Side-chain swaps in a nanobody against Caldivirga maquilingensis acylphosphatase

The target is acylphosphatase from Caldivirga maquilingensis: MGSGVRVRVIVKGIVQGVGFRSFIRRHATALGLTGYVRNLPDGESVEIVVSGPEDRVNELIKLAKRGPPAAVVDSVEVEPYEGVEDFTGFSVRYD

Starting nanobody, numbered sequentially along the chain: EVQLVESGGGVVQPGGSLRLSCAASGFTISSYNMYWYRQAAGIERELIARIKKDGATKYVDSVKGRFTISRDNSENTMYLQMNSLRAEDTGLYYCAKFWQREDSSTKGKVMIYYWGQGTLVTVSS

Predicted structure:
């Protein structure tokens, strides 16, 4: 895939403690995407770093905007990933 | 239509210099954050430098101090000045425009990358 992309997605709202990270990991894995998802320290944001084909990354972004049933998503912001880490799977991170 | 055309690549000795150009059409480069990526054989594209629309620059550690990103808004062109080139700088260099826009069907964002075709840089002794 010569057209893979790597992006950071910040989801704000009632998105922590509502199964959001598990929801993202399940869908990212099904889409063949790599990266991670974690809660941010502000208590109201989730960070998704994701790598893969542009169309599949956009599909994950659409899923993130809905979230699992208990979530209330206020905003989603996307930017290029500016880090250097390579990913082999998709994981939930706790730090 | 959005187009990005890279040029200025070539073969150069270690320690040498090259200036890459990214000619943009279909949009005004000063209105967007713009990016340089490179791709060595067997490796995914890596971000190496970016310039924000306000002019702020950022570089990865491996090129900091050796590469300088700039733009000429009157020519609608972005540049990458590469000095003190090393064998590890060999690769295909791409400029990119990143865009995100609202998607009314999902009430959120869709992201889009626009890429050039790439320009090859070979650093060989």
């Amino acid at each position: 895939m010569g057209s893979g992309v790597r992006v950071r997605v910040i989801v704000k709202g009632i998105v922590q403690g509502v199964g959001f990270r598990s929801f993202i990991r399940r869908h990212a894995t099904a889409l063949g995407l790599t990266g991670y998802v974690r809660n941010l320290p502000d208590g109201e944001s989730v960070e998704i770093v994701v790598s893969g084909p542009e169309d599949r990354v956009n599909e994950l972004i659409k899923l993130a905007k809905r979230g699992p049933p208990a979530a209330v998503v206020d905003s989603v912001e996307v930017e290029p990933y500016e880090g250097v880490e390579d990913f082999t799977g998709f994981s939930v991170r706790y730090d | 239509e959005v187009q990005l055309v890279e040029s200025g690549g070539g073969v150069v000795q270690p320690g040498g210099s090259l200036r890459l150009s990214c000619a943009a059409s279909g949009f005004t480069i000063s209105s967007y954050n713009m990016y340089w990526y490179r791709q060595a054989a067997g490796i995914e594209r890596e971000l190496i430098a970016r310039i924000k629309k306000d002019g702020a620059t950022k570089y990865v550690d491996s090129v900091k101090g050796r590469f300088t990103i700039s733009r000429d808004n009157s020519e609608n062109t972005m540049y990458l000045q590469m000095n003190s080139l090393r064998a590890e700088d060999t690769g295909l260099y791409y400029c990119a425009k990143f865009w995100q826009r609202e998607d009314s069907s999902t009430k959120g964002k869709v992201m889009i990358y626009y890429w050039g075709q790439g320009t090859l840089v070979t650093v060989s002794s």

All structures and binding effects described here are computed, and it would take experiments to confirm them.

1. Swapping p.Gln100Trp and p.Lys107Asp into CDR3 makes predicted affinity much lower than for the starting design, which remains the reference. Binder Gln100 lies against target Val78 and hydrogen-bonds to its backbone, while binder Lys107 only grazes target Lys65. The variant cannot be placed reliably on the target. Replacing a slim amide with a bulky indole may be the cause, but the charge reversal could contribute.

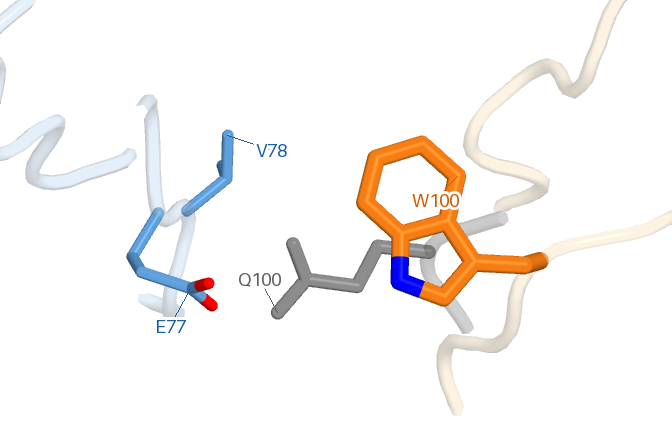
The p.Gln100Trp swap overlaid on the reference pose, with the old side chain gray, the new one orange, and target Glu77 and Val78 blue. The close-ups each come from a single predicted structure, whose polar contacts are dashed; the text counts only contacts that most of the models share.

2. With p.Tyr35Trp alone in CDR1, the modelled interaction gets much weaker. Binder Tyr35 rests against target Pro80, a common pairing of aromatic ring and proline. Tryptophan is aromatic too, yet gives no dependable binding geometry, which suggests that this site is particular about the ring's shape or polar group.

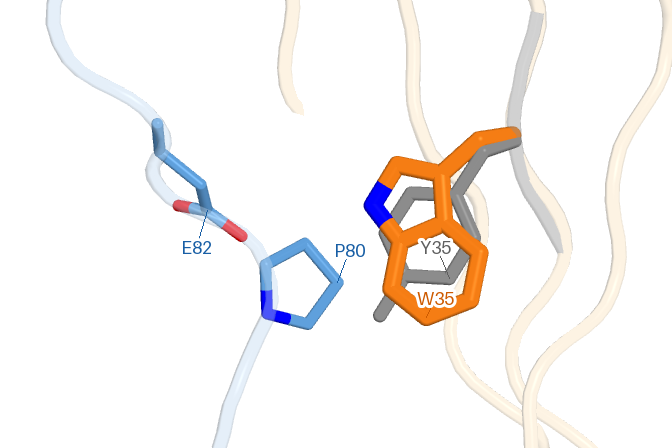
The p.Tyr35Trp swap overlaid on the reference pose, beside target Pro80 and Glu82.

3. The CDR3 pair p.Gln100Lys and p.Asp103Glu gives a far poorer predicted binder, with no trustworthy model of the complex. Binder Asp103 has no lasting contact with the target and its swap is conservative, so suspicion falls on position 100. Lysine can donate hydrogen bonds but cannot accept them, and may not reproduce glutamine's fit to the backbone of target Val78.

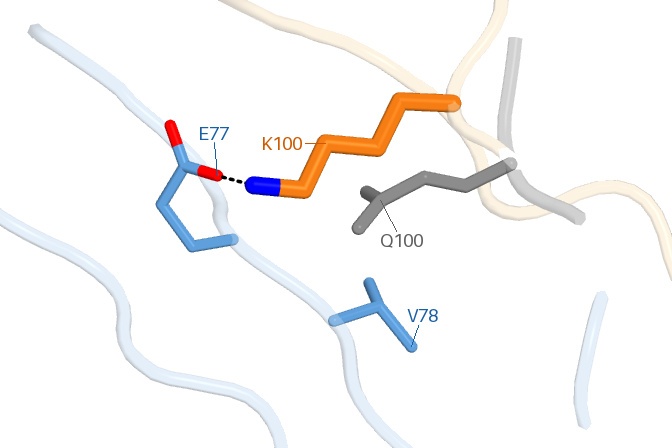
The p.Gln100Lys swap with target Glu77 and Val78.

4. After p.Phe98Arg in CDR3, predicted affinity decreases sharply. Binder Phe98 covers target Val78, Glu79 and Pro80 along a strand. Where arginine would sit is uncertain, but it probably makes a poor substitute because it brings a flexible, charged side chain to a spot suited to a flat, nonpolar ring.

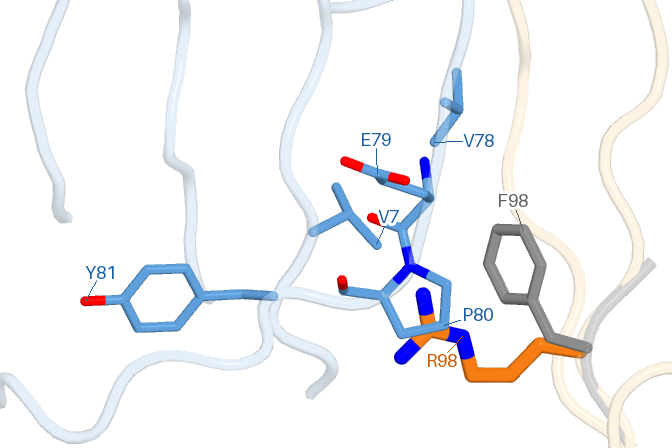
The p.Phe98Arg swap overlaid on the reference pose, with target Val7 and Val78 through Tyr81.

5. Combining p.Tyr35Met in CDR1 with p.Gly108Glu in CDR3 leaves predicted affinity far lower. Methionine removes the ring that meets target Pro80. Binder Gly108 only brushes target Lys65, although replacing a glycine can restrict the shapes a loop adopts. No convincing complex emerges, and either swap could be responsible.

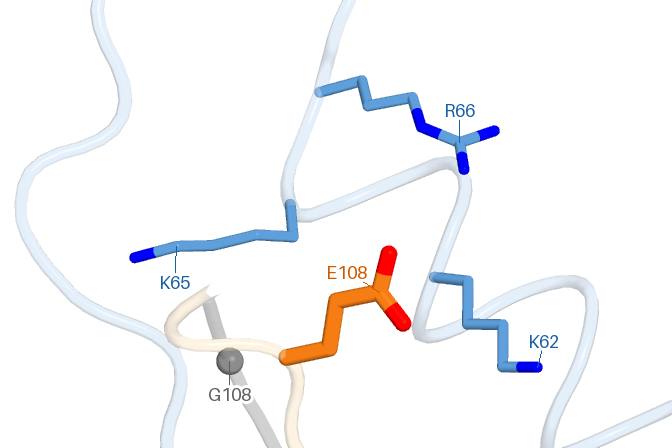
The p.Gly108Glu swap with target Lys62, Lys65 and Arg66.

6. The variant carrying p.Tyr35Phe in CDR1 and p.Ile112Tyr in CDR3 is a much poorer predicted binder, and its placement is unresolved. Phenylalanine keeps a ring for target Pro80 and lacks only the hydroxyl, while binder Ile112 hardly reaches target Glu54. These contacts do not explain so large a drop, and the two swaps cannot be separated.

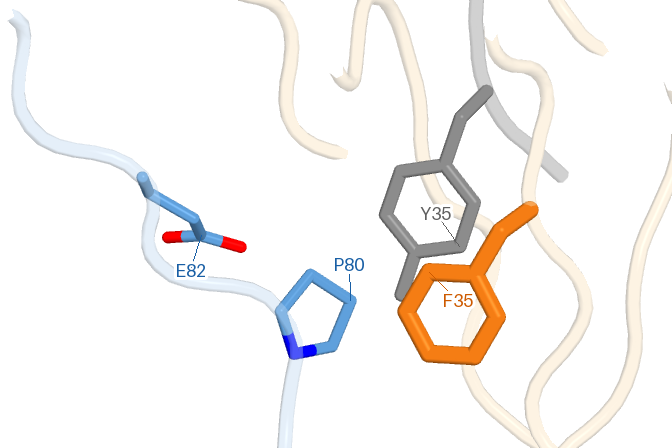
The p.Tyr35Phe swap with target Pro80 and Glu82.

7. With p.Arg50Ser in CDR2 and p.Met111Phe in CDR3, the modelled interaction gets weaker. Binder Arg50 forms a salt bridge with target Glu82, whereas the short serine finds no stable partner. Binder Phe111 retains methionine's contacts with target Val7, Glu54, Val57, Asn58 and Val78, and adds Val5 and Ile61. A plausible reading is that losing the salt bridge outweighs any benefit from the extra packing.

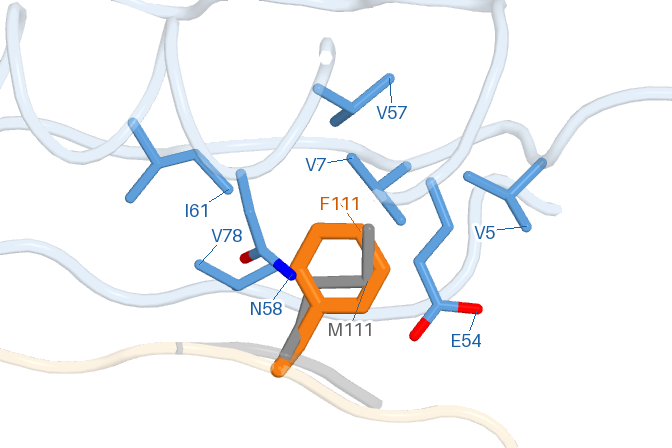
The p.Met111Phe swap among target Val5, Val7, Glu54, Val57, Asn58, Ile61 and Val78.

8. When p.Met111Phe is paired with p.Ile112Phe in CDR3, predicted affinity increases, and this variant becomes the reference. Binder Phe111 again reaches target Val5 and Ile61 in the largely hydrophobic pocket between helix and strands, keeping its backbone hydrogen bond to target Asn58. Binder Phe112, like isoleucine, only skims target Glu54. Elsewhere, binder Val110 now meets target Asn58, and the binder's framework Arg45 loses its hydrogen bond to the backbone of target Gly2. Fuller occupation of the pocket is the likeliest explanation, though neither swap is tested alone.

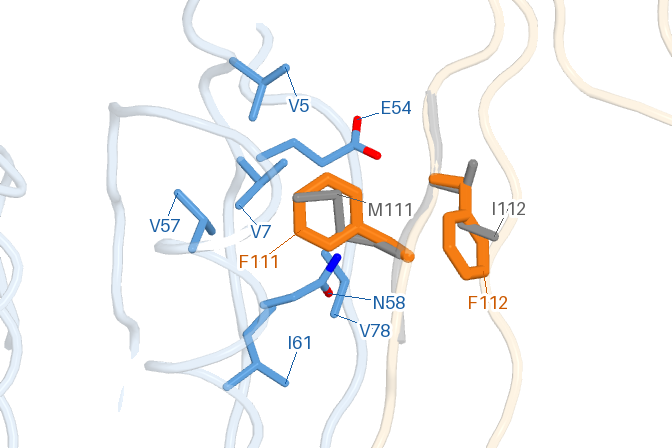
The p.Met111Phe and p.Ile112Phe swaps, with target residues including Val5, Glu54, Asn58 and Ile61.

9. Making p.Val110Tyr and p.Phe112Ile in CDR3 yields a better predicted binder. The new reference carries Tyr110 and Phe111, with the original isoleucine back at 112. Binder Tyr110 leans on target Asn58 as valine does, and position 112 stays marginal. The new contacts appear elsewhere: binder Gln100 hydrogen-bonds to target Glu77, and target Lys65 gains a salt bridge with binder Glu102 and a hydrogen bond with the backbone of binder Lys107. The swaps may therefore act by changing how the loop settles.

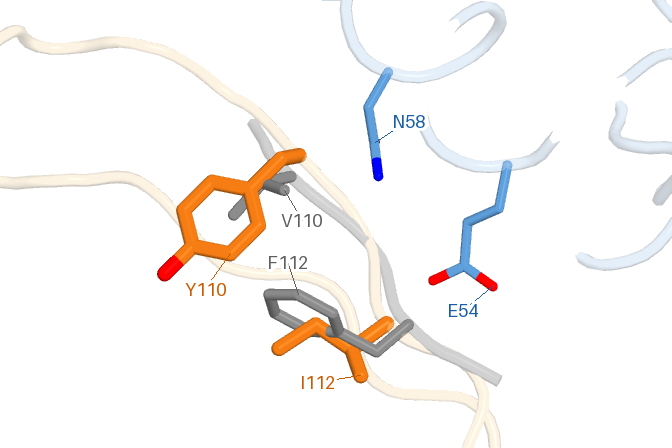
The p.Val110Tyr and p.Phe112Ile swaps with target Glu54 and Asn58.

10. With p.Phe98Trp and p.Tyr110Val in CDR3, predicted affinity is much lower, and the binding geometry becomes uncertain. Tryptophan may be too large for the space binder Phe98 occupies over target Val78 to Pro80. Valine at binder position 110 is compatible with a defined complex in earlier designs, so position 98 is the stronger suspect, although losing the tyrosine may add to the cost.

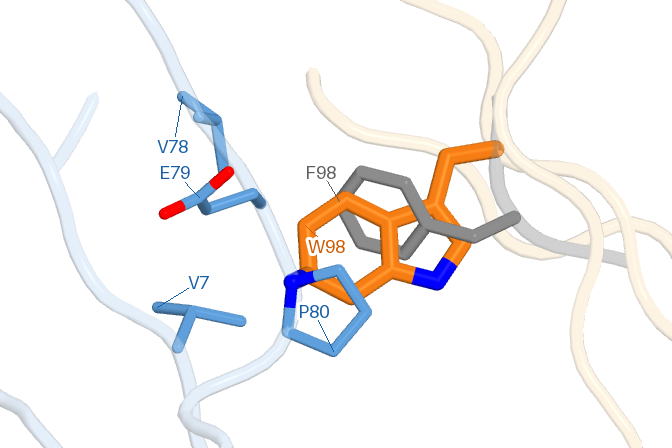
The p.Phe98Trp swap with target Val7, Val78, Glu79 and Pro80.

11. After p.Lys109Val alone in CDR3, the modelled interaction gets stronger, and Val109 joins the reference. Binder Lys109 contacts target Ile61 and Val76 and hydrogen-bonds to the Val76 backbone. Valine gives up that bond but keeps both packing contacts and adds target Lys65. Binder Gln100 now bonds to the Val76 backbone in place of target Glu77, binder Phe98 reaches target Val7, and the backbone of binder Tyr113 loses its hydrogen bond to target Glu54. A compact nonpolar side chain seems to suit this patch, with glutamine taking over the polar role.

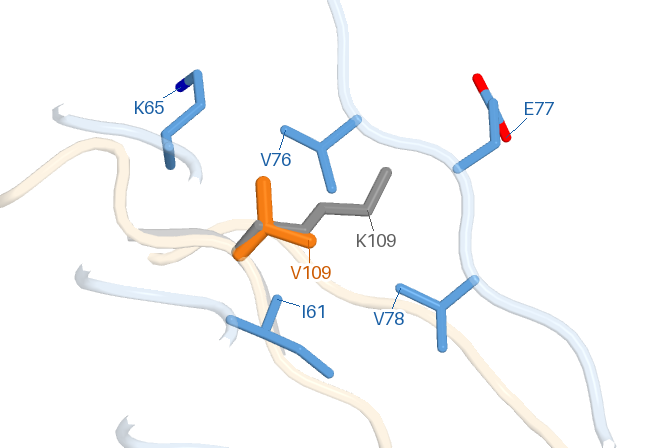
The p.Lys109Val swap with target Ile61, Lys65, Val76, Glu77 and Val78.

12. The CDR2 swap p.Lys58Arg produces a far poorer predicted binder. Binder Lys58 lies along target Glu82 and forms a salt bridge with it. Arginine keeps the positive charge, yet the complex can no longer be modelled with confidence. Charge alone is apparently not enough, perhaps because the broader guanidinium group fits badly where binder Arg50 already engages the same glutamate.

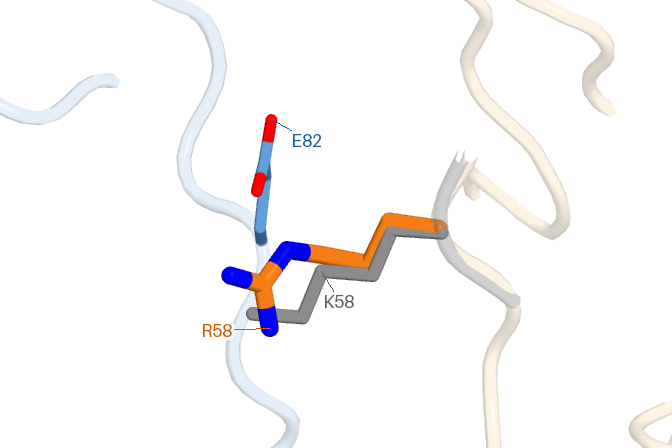
The p.Lys58Arg swap overlaid on the reference pose, beside target Glu82.

13. With p.Phe111Leu in CDR3, predicted affinity decreases steeply. Binder Phe111 spans the pocket from target Val5, Val7 and Val78 on the strands to Glu54, Val57, Asn58 and Ile61 on the helix. Leucine is also hydrophobic but gives no reliable complex. Since methionine does support one, reach and shape probably matter, and the shorter, branched leucine may fill the pocket poorly.

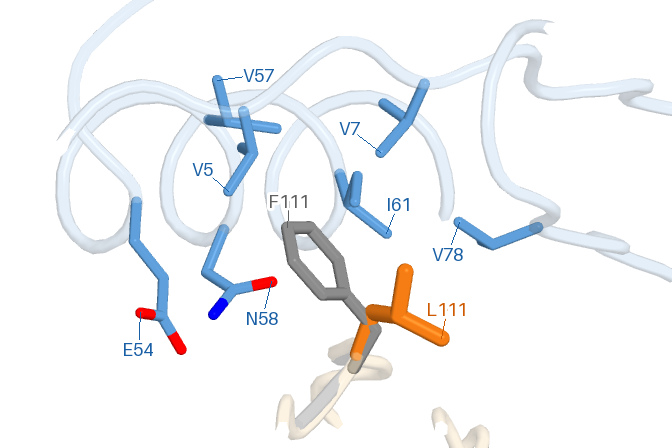
The p.Phe111Leu swap among target Val5, Val7, Glu54, Val57, Asn58, Ile61 and Val78.

14. Introducing p.Gln100His and p.Gly108Arg into CDR3 makes the modelled interaction much weaker, with no settled orientation on the target. In the reference, binder Gln100 hydrogen-bonds to the backbones of target Val76 and Val78, an arrangement that a rigid imidazole may be unable to copy. Binder Gly108 makes only glancing contact with target Lys62, but arginine there could be repelled or alter the loop, so the cause remains ambiguous.

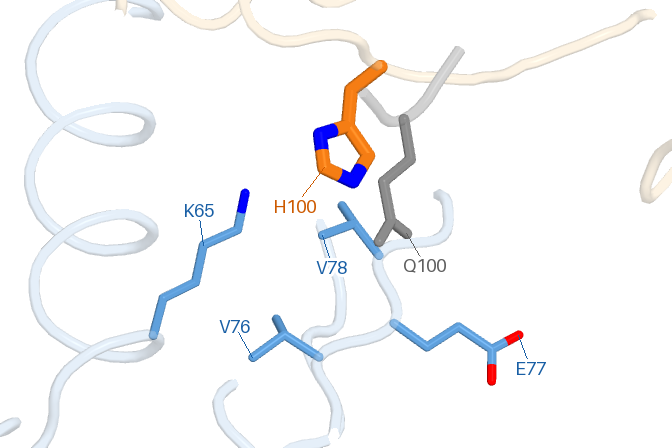
The p.Gln100His swap with target Lys65, Val76, Glu77 and Val78.

15. For p.Arg50Leu in CDR2 together with p.Tyr110Phe in CDR3, predicted affinity is far lower. Binder Leu50 loses both the salt bridge and the packing that arginine makes with target Glu82. Binder Phe110 still meets target Asn58 but lacks tyrosine's contact with target Lys62. Both losses may count, and the first echoes the serine swap in variant 7.

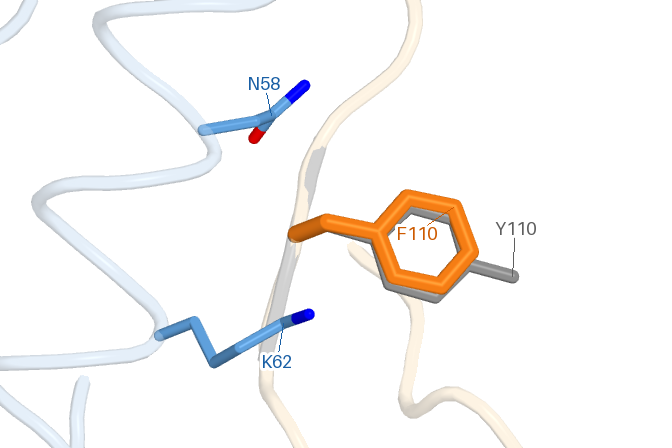
The p.Tyr110Phe swap with target Asn58 and Lys62.

16. The CDR3 swaps p.Phe98Met and p.Phe111Gly make a much poorer predicted binder that cannot be positioned with any certainty. In the reference, both rings contact target Val7 and Val78, forming what looks like a shared hydrophobic core. Glycine offers no side chain for the pocket and methionine lacks a flat face for the strand, so each probably contributes.

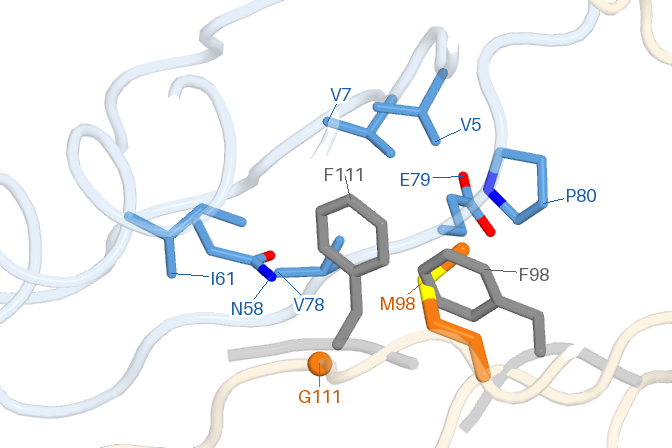
The p.Phe98Met and p.Phe111Gly swaps, with target residues including Val7, Ile61, Val78 and Pro80.

17. With p.Phe98Ser and p.Gln100Met in CDR3, the modelled interaction gets far weaker, and no clear binding arrangement is found. Serine is too small and polar to replace the ring over target Val7 and Val78 to Pro80. Methionine resembles glutamine in length but lacks the amide that bonds to the target backbone. The variant likely loses both kinds of grip on this strand.

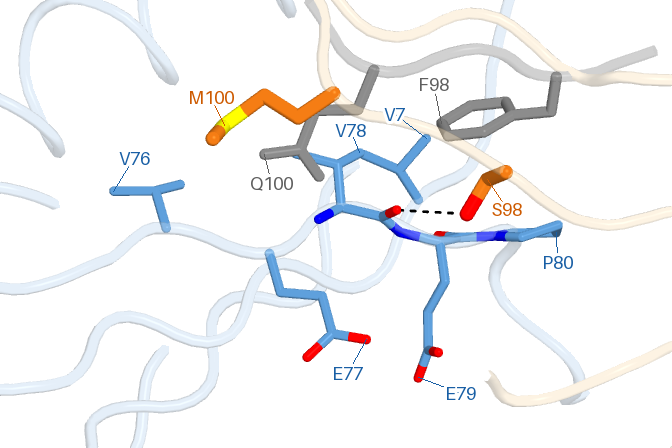
The p.Phe98Ser and p.Gln100Met swaps with target Val7 and Val76 through Pro80.

The best design overall is variant 11, which differs from the start by p.Lys109Val, p.Val110Tyr and p.Met111Phe. Its predicted affinity is much higher than that of the starting nanobody, and its interface is modelled with confidence.

Final sequence: EVQLVESGGGVVQPGGSLRLSCAASGFTISSYNMYWYRQAAGIERELIARIKKDGATKYVDSVKGRFTISRDNSENTMYLQMNSLRAEDTGLYYCAKFWQREDSSTKGVYFIYYWGQGTLVTVSS

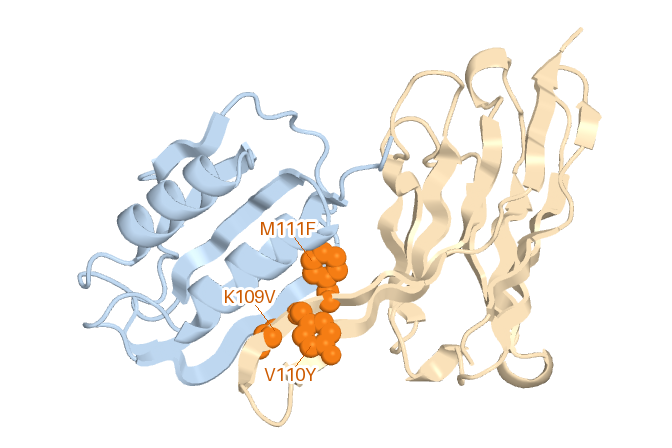
The whole final complex, with the target pale blue, the binder pale orange and the side chains that differ from the start as orange spheres.

Against this target, the predictions favor a binder whose CDR3 fills the hydrophobic surface between helix and strands. That means phenylalanine at binder position 111 for the pocket, phenylalanine at 98 over target Val78 to Pro80, and a compact valine at 109 against target Ile61 and Val76. Binder Tyr110 lies along the helix at target Asn58 and Lys62, though its benefit is never isolated. Binder Tyr35 and Tyr113 both contact target Pro80.

The favored polar groups are the amide of binder Gln100, bonded to the backbone of target Val76 and Val78, and the positive charges of binder Arg50 and Lys58 at target Glu82. Binder Glu102 adds a salt bridge to target Lys65.

Single swaps argue against tryptophan at binder position 35, arginine at 58 or 98, and leucine at 111, so even a conservative change can carry a large predicted cost. Replacing binder Gln100 or Arg50 also looks unfavorable, though that evidence comes only from paired swaps.